Our target is a bacterial archease, a small protein from a family known for assisting RNA ligation.

Here is its sequence: MYRFLEHTADFKIQVIADSLEDLFKESVLALNEFLNPTLGGKTKEEEITLTSENLELLYIDFLSQILTKVYIEKMIFEAVDIKLDLEKNFLTAKLKGIEFKKITKDIKAVTYHQIKIENINGKYLGEFIIDV

The site spans a helix, neighbouring strands and loops, and mixes hydrophobic side chains with charged ones. We approach it with an antibody Fv.

Here is the starting design: VH: QVQLQQSDAELVKPGASVKISCKASGYTLTALFAHWVKQKPEQGLEWIGYIDIDDGETKYNEKFKGKATLTADKSSSTAYMQLNSLTSEDSAVYFCKMFMQVYWGQGTTLTVSS VL: DIVMTQSQKFMSTSLGNRVSVTCKASQNVVFRLAWFQQKPGQSPKTLIYSTSHRLSGVPDRFTGSGSGTDFTLTINNVQSEDLAEYFCQQKFSYPLTFGGGTKLEIK

This is the structural model for those sequences.
């Protein structure tokens, strides 16, 4: 027997920004704040590219890829430059990473459940759920 | 949009204690870390500490250990700071900052006066 | 503890001018430096994180620069609403620490 159960420890994160690029950048900042790391000294620069079927999936795929890199590379990241091609649902991001010694809280996943990007009064609102 | 509502200004006597609250409202769905900051005009801004609203874990600036006690109520997304054994040195405006450290509360003015 | 120093406590300028507010850390804080604006009678407002990244809603006349220990907030084309006190904060290591502030007056 198996069941699908909802998480009791998930968090909904809301970000409001003046542009889609800023929405993506500030959403990465939100993940870093949640992780609450103790930082080391090493830094690096990386570039990532990705494509998805629509803007909202691109948003979650981007955040999920950042989260994966956090755990694989043992670094937190900030998106320095983001280029979006909305016709192709294509993203290029330049990242700066800082090594962490430890994190205070874990994020298991960024979920696609209840993703939302809306334009409200000339600003972009993004919402997503993290599973912890 | 997120708004942080702090409790009202307090006028108290030396030796008393006070408990200041900070509650996220509006579109805030999750507030995890509450940071507290003290501001005096001549001394600027000092970080007091943080509390993890979810599990109650705290971190304090050594200067405020014993003076400040941070607590939280997860069900209401409310952080509290209790200040003990008040003196005139504790007269200040106290701010909370929540989640993303982008949002500041409106501040709570504490006046300790004999 | 990392000491953050803003050597200019007070600055005066005219509308349209350019001003630079400086901040120096006692230790390398990499790029983990934020700038806040506090207008009279108001709570602080975050302008810039990670040295140079403007938060949404912050005018592009505000720019941040620097690295390691030396950081600058530059305000181009100063407007009357820029009358405020400006603080830096390092977010690299606990305890988090602030600069002493720089008060900007507009003639």
């Amino acid at each position: 027997m198996y069941r699908f159960l909802e998480h009791t420890a998930d968090f909904k994160i809301q970000v409001i920004a003046d542009s889609l690029e800023d929405l993506f950048k500030e959403s990465v900042l939100a993940l870093n704040e949640f992780l609450n790391p103790t930082l080391g000294g090493k830094t690096k620069e990386e570039e990532i590219t990705l494509t998805s079927e629509n803007l909202e999936l691109l948003y979650i795929d981007f955040l999920s890829q950042i989260l994966t890199k956090v755990y694989i590379e043992k670094m937190i990241f900030e998106a320095v430059d983001i280029k979006l091609d909305l016709e192709k649902n294509f993203l290029t991001a330049k990242l700066k990473g800082i090594e962490f010694k430890k994190i205070t809280k874990d994020i298991k996943a960024v979920t696609y459940h209840q993703i939302k990007i809306e334009n409200i009064n000339g600003k972009y609102l993004g919402e997503f759920i993290i599973d912890v | 949009q997120v708004q942080l509502q702090q409790s009202d200004a307090e006028l108290v006597k030396p030796g008393a204690s006070v408990k200041i609250s900070c509650k996220a409202s509006g579109y805030t769905l999750t507030a995890l870390f509450a940071h507290w900051v003290k501001q005096k005009p001549e001394q600027g801004l000092e970080w007091i500490g943080y509390i993890d609203i979810d599990d109650g874990e705290t971190k304090y600036n050594e200067k405020f250990k014993g003076k400040a006690t941070l607590t939280a109520d997860k069900s209401s997304s409310t952080a509290y700071m209790q200040l003990n054994s008040l003196t005139s040195e504790d007269s200040a405006v106290y701010f909370c900052k929540m989640f993303m450290q982008v949002y500041w509360g409106q501040g709570t003015t504490l006046t300790v006066s004999s | 503890d990392i000491v953050m120093t803003q050597s200019q406590k007070f600055m005066s300028t005219s509308l349209g001018n350019r001003v630079s507010v400086t901040c120096k850390a006692s230790q390398n804080v990499v790029f983990r430096l934020a700038w806040f604006q506090q207008k009279p009678g108001q709570s602080p407002k975050t302008l810039i994180y990670s040295t140079s990244h403007r938060l949404s809603g912050v005018p592009d006349r505000f720019t941040g620069s620097g690295s390691g220990t030396d950081f600058t907030l530059t305000i181009n084309n100063v407007q009357s609403e820029d009358l405020a006190e400006y603080f830096c904060q390092q977010k690299f290591s606990y305890p988090l620490t602030f600069g002493g502030g720089t008060k900007l007056e507009i003639k």

Every structure is computed, and each effect on binding is a judgement from the modelled interface, with nothing measured. Numbering runs sequentially along each chain. Antibody residues carry the label VH or VL, and unlabelled ones belong to the target.

We begin with VH Y50L and VH F99A: predicted binding deteriorates sharply against the starting design. VH Tyr50 in CDR-H2 hydrogen-bonds to Asn36, which leucine cannot do. In CDR-H3, VH Phe99 only grazes Phe34, and alanine grazes Glu33 instead. VH Thr30 also loses its bond to the Lys12 backbone, and VH Met100 leaves Ala30. The missing hydroxyl may matter, but so may the lost bulk.

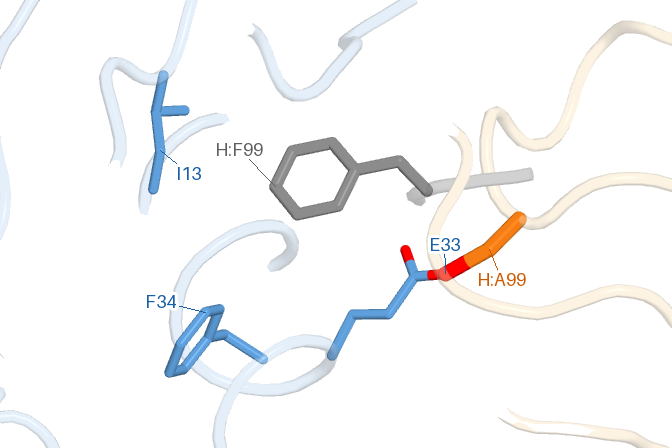
VH F99A near Ile13, Glu33 and Phe34, with the old side chain gray, the new one orange and the target's residues blue. In every panel, a dashed line is a polar contact in that particular model; a bond that most other predictions lack is treated as absent in the text.

With VH L32F, VH D54S and VL S56N included, the binder is expected to underperform the working design, still our starting one, by a wide margin. Beforehand, VH Leu32 rests against Phe11 and Phe34, VH Asp54 forms a salt bridge with Lys105, and VL Ser56 hydrogen-bonds to Glu26 and the Asp18 backbone. Afterwards there is no reliable pose, so we cannot say which contacts fail.

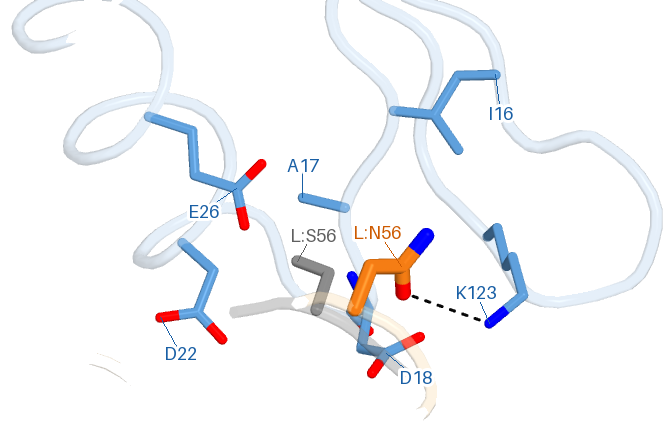
VL S56N with Ile16, Ala17, Asp18, Asp22, Glu26 and Lys123.

The short version for VH T30I with VL S56N: likely no change. Isoleucine gives up the hold that VH Thr30 has on Phe11 and the Lys12 backbone, while VL Asn56 trades the serine's bonds for one to the Ile16 backbone. We keep neither replacement, but asparagine seems tolerable here, which points to the VH changes in the previous round.

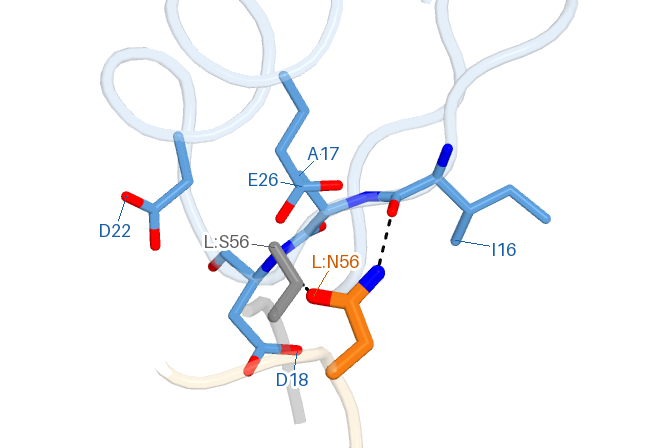
VL S56N beside Ile16, Ala17, Asp18, Asp22 and Glu26.

Next come VL F31W and VL H53N, and predicted binding improves. In CDR-L1, VL Phe31 lies against Glu78, Lys96 and Ile98. Tryptophan covers Thr43, Lys96, Gly97 and Ile98 and hydrogen-bonds to Glu78, so its broader ring plausibly suits these strands. In CDR-L2, VL His53 sits on Val80, whereas asparagine only brushes Ala79 and Val80. Both replacements enter the working design.

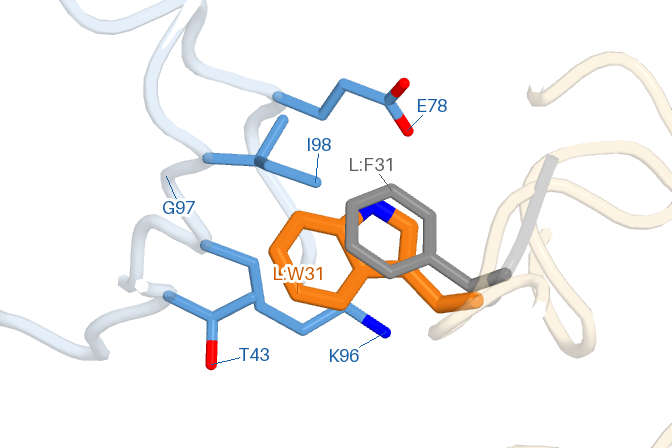
VL F31W with Thr43, Glu78, Lys96, Gly97 and Ile98.

Given VL N53S and VL F92S, the binder should trail the working design, by prediction. Neither serine keeps a steady contact, and VL Ser56 loses a bond to Glu26. VL Asn53 has little contact to give up, but VL Phe92 in CDR-L3 covers Leu39 and Ile98. Uncovering that hydrophobic patch is the likelier cost.

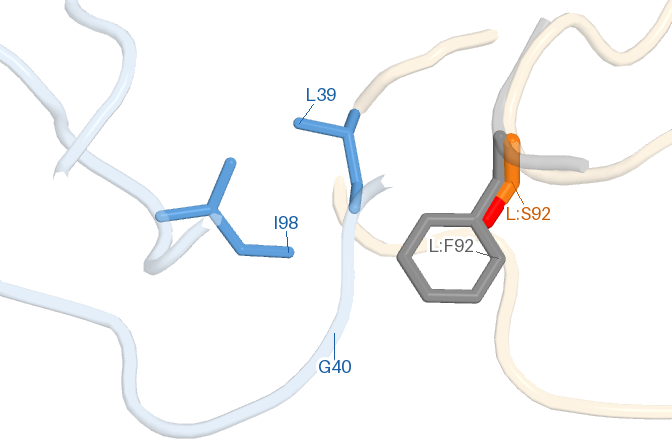
VL F92S with Leu39, Gly40 and Ile98.

For VH L29N, VH M100Y and VH Q101F, the verdict is likely better binding. VH Leu29 touches Gln14, and asparagine touches Phe11 instead. VH Met100 lies along the helix at Leu29, Ala30 and Glu33, while tyrosine keeps only Glu33. Neither side chain at VH 101 makes steady contact, and VL Ser56 shifts toward Asp22. These contacts do not explain the gain. All three replacements are carried forward.

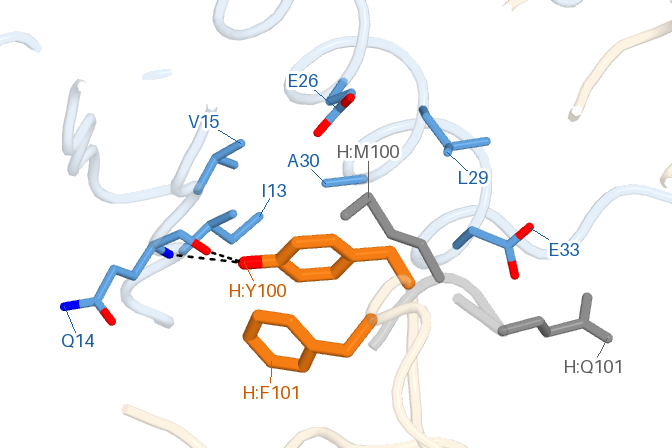
VH M100Y and VH Q101F with Ile13, Gln14, Val15, Glu26, Leu29, Ala30 and Glu33.

Now VL V30S and VL S56L: modelled binding weakens. VL Val30 leans on Ile98, which serine hardly reaches. VL Leu56 touches Ile16, Ala17, Asp18 and Lys123, but without the serine's hydrogen bonds, perhaps a poor trade in so acidic a corner. The bond that VL Asn53 makes to the Ala79 backbone in the working design also goes.

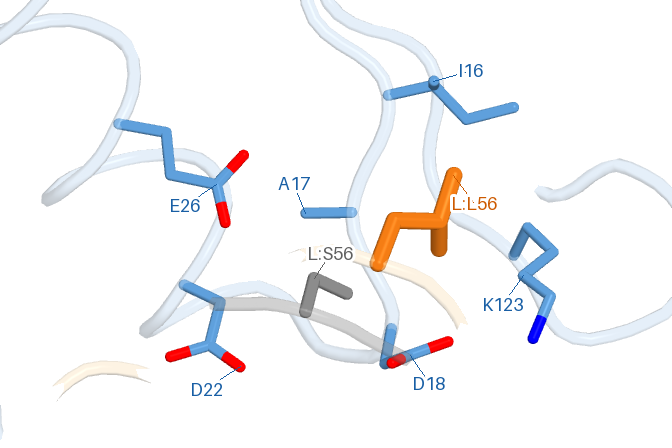
VL S56L with Ile16, Ala17, Asp18, Asp22, Glu26 and Lys123.

As long as it carries VH N29F, VH F33P and VL W31F, the binder is predicted to fall short of the working design. VH 29 leaves Phe11. VH Phe33 in CDR-H1 lies against Phe34, Asn36 and Lys105, and proline holds none of them. Returning VL 31 to phenylalanine forfeits its Thr43 contact and its bond to Glu78. Any of these losses could contribute.

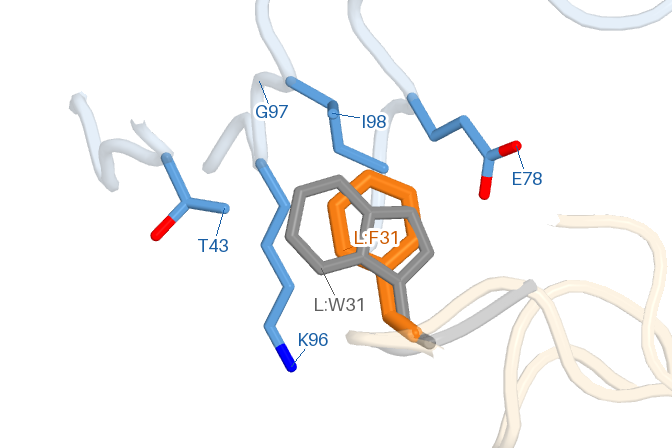
VL W31F with Thr43, Glu78, Lys96, Gly97 and Ile98.

The short version for VH F33Q, VH Y100G and VL N53H: likely much worse binding. VH Gln33 hydrogen-bonds to Asn36 but abandons the ring's packing. VH Gly100 reaches Glu33 only through its backbone, and VL His53 exchanges the Ala79 bond for contact with Lys25. New polar bonds apparently cannot make up for removing both aromatic rings.

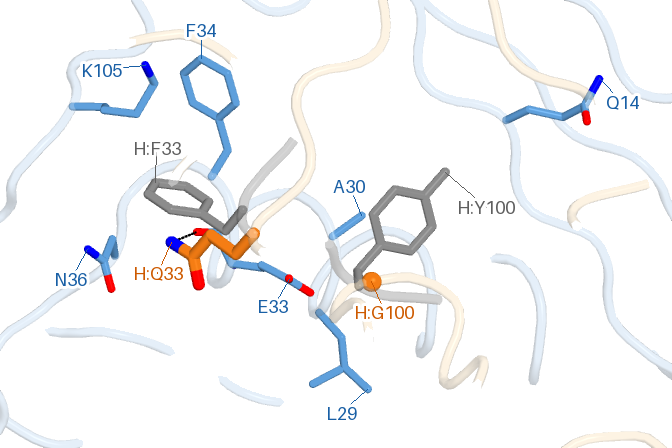
VH F33Q and VH Y100G with Gln14, Leu29, Ala30, Glu33, Phe34, Asn36 and Lys105.

Then VH Y100V and VL K91L: predicted binding holds steady. Valine sits against Glu33 as tyrosine does and adds a backbone hydrogen bond, so VH 100 does not seem to need a ring. VL 91 only skims Leu39, as lysine or as leucine. The working design stays as it is.

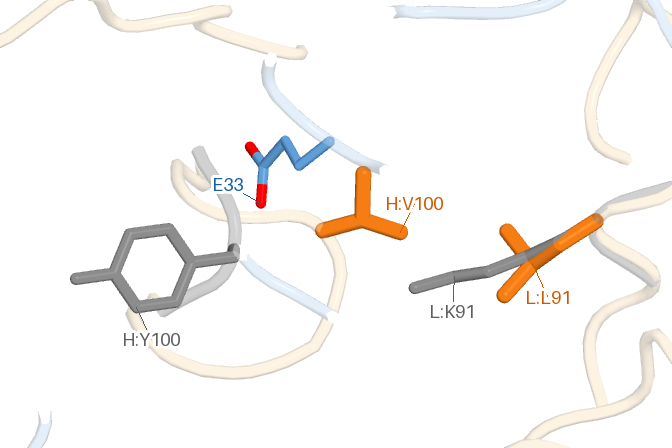
VH Y100V and VL K91L with Glu33, the old binder laid onto the new pose.

With VL V30I, VL L55V and VL F92G, the binder is expected to lag far behind the working design. VL Ile30 keeps Ile98 and adds Thr43. However, VL Val55 scarcely reaches Glu26, where leucine rests, and glycine removes VL Phe92 from Leu39 and Ile98. As with serine there, exposing this patch may be costly.

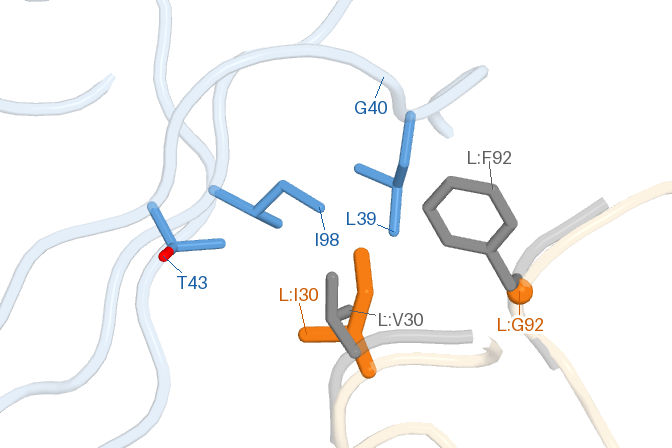
VL V30I and VL F92G with Leu39, Gly40, Thr43 and Ile98.

For VH A31I and VL Y49S, the call is likely worse binding. VH Ala31 fits against Phe11, yet the larger isoleucine only glances off it. VL Tyr49, a framework residue, covers Leu29 on the helix, and serine is probably too short to do so. Each replacement loosens a hydrophobic contact.

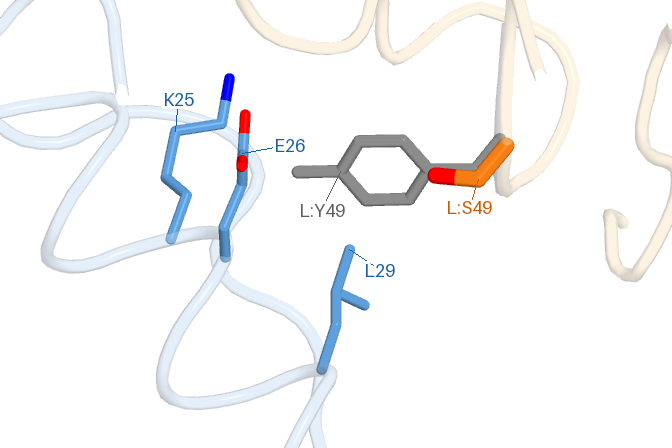
VL Y49S with Lys25, Glu26 and Leu29.

Now VH F33W, VH D54K and VL Y49S: computed binding drops steeply. VH Trp33 hydrogen-bonds to the backbone of Glu33 and Phe34 and extends to Thr104, while VL Ser49 again largely uncovers Leu29. VH Lys54 keeps Phe11 but loses the salt bridge, putting a positive charge near Lys105. Repulsion is a reasonable suspect, though the tryptophan cannot be cleared.

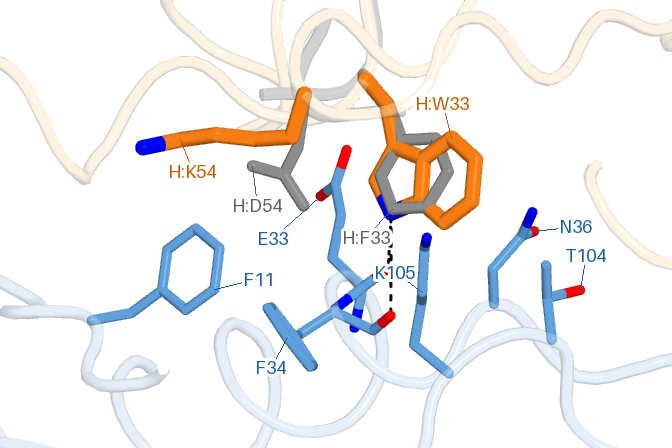
VH F33W and VH D54K with Phe11, Glu33, Phe34, Asn36, Thr104 and Lys105.

With VL R32V and VL N53L included, the binder is predicted to outbind the working design. VL Val32 keeps the arginine's contact with Leu39 but drops its salt bridge to Glu78. VL Leu53 swaps the Ala79 bond for packing against Val80. Nearby, VL Trp31 loses Thr43 and its bond to Glu78, VL Ser50 settles against Glu78 and bonds to Lys96 through its backbone, and VL Phe92 gains Gly40. A snugger, more hydrophobic fit may outweigh the lost polar bonds. We keep both replacements.

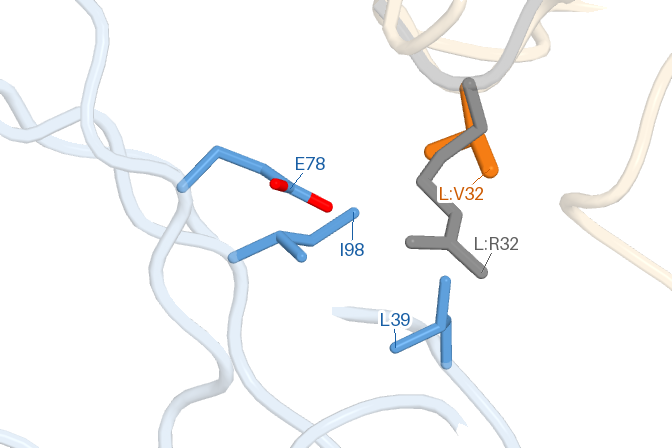
VL R32V with Leu39, Glu78 and Ile98.

The short version for VL S56K, VL F92L and VL Y94Q: likely far worse binding. In the working design, VL Ser56 bonds to Asp18, Asp22 and Glu26, VL Phe92 covers Leu39, Gly40 and Ile98, and VL Tyr94 bonds to Asn36. The variant has no dependable pose, so the blame cannot be apportioned.

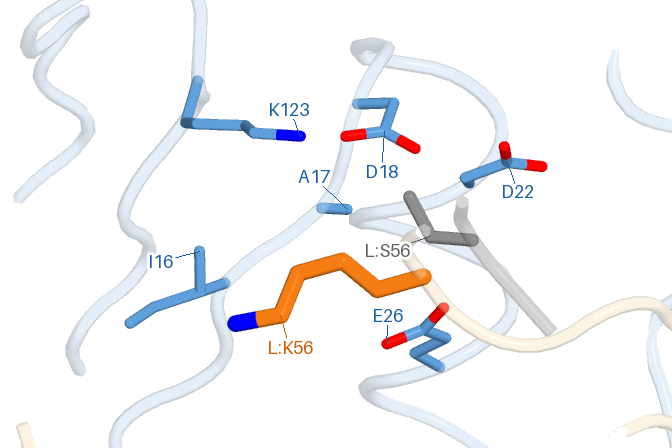
VL S56K with Ile16, Ala17, Asp18, Asp22, Glu26 and Lys123.

The best design overall therefore combines VH L29N, M100Y and Q101F with VL F31W, R32V and H53L. Its modelled interface is confident, and it is predicted to bind far better than the start.

Here is its sequence: VH: QVQLQQSDAELVKPGASVKISCKASGYTNTALFAHWVKQKPEQGLEWIGYIDIDDGETKYNEKFKGKATLTADKSSSTAYMQLNSLTSEDSAVYFCKMFYFVYWGQGTTLTVSS VL: DIVMTQSQKFMSTSLGNRVSVTCKASQNVVWVLAWFQQKPGQSPKTLIYSTSLRLSGVPDRFTGSGSGTDFTLTINNVQSEDLAEYFCQQKFSYPLTFGGGTKLEIK

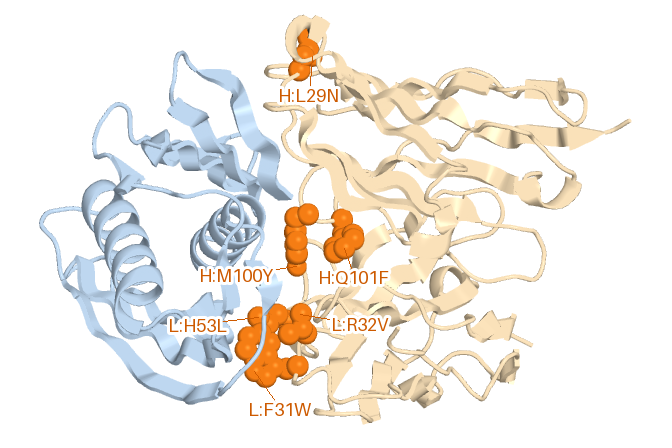
The whole final complex, with the target pale blue, the binder pale orange and side chains that differ from the start as orange spheres.

So what does this target want? Remembering that every replacement came with others, the predictions favor hydrophobic cover on its strands: tryptophan at VL 31 over Lys96 to Ile98, phenylalanine at VL 92 and valine at VL 32 on Leu39, and leucine at VL 53 on Val80. Along the helix, they favor tyrosine at VL 49 against Leu29 and phenylalanine at VH 33 against Phe34, with VH Leu32 bridging Phe34 and Phe11. VH 100 accepts tyrosine or valine.

On the polar side, they favor aspartates at VH 52, 54 and 55 around Lys105, tyrosines at VH 50 and VL 94 bonding to Asn36, and a small polar residue at VL 56 by the acidic corner. They disfavor shrinking the rings at VH 33, VL 49 and VL 92, putting leucine or lysine at VL 56, and facing Lys105 with a positive charge.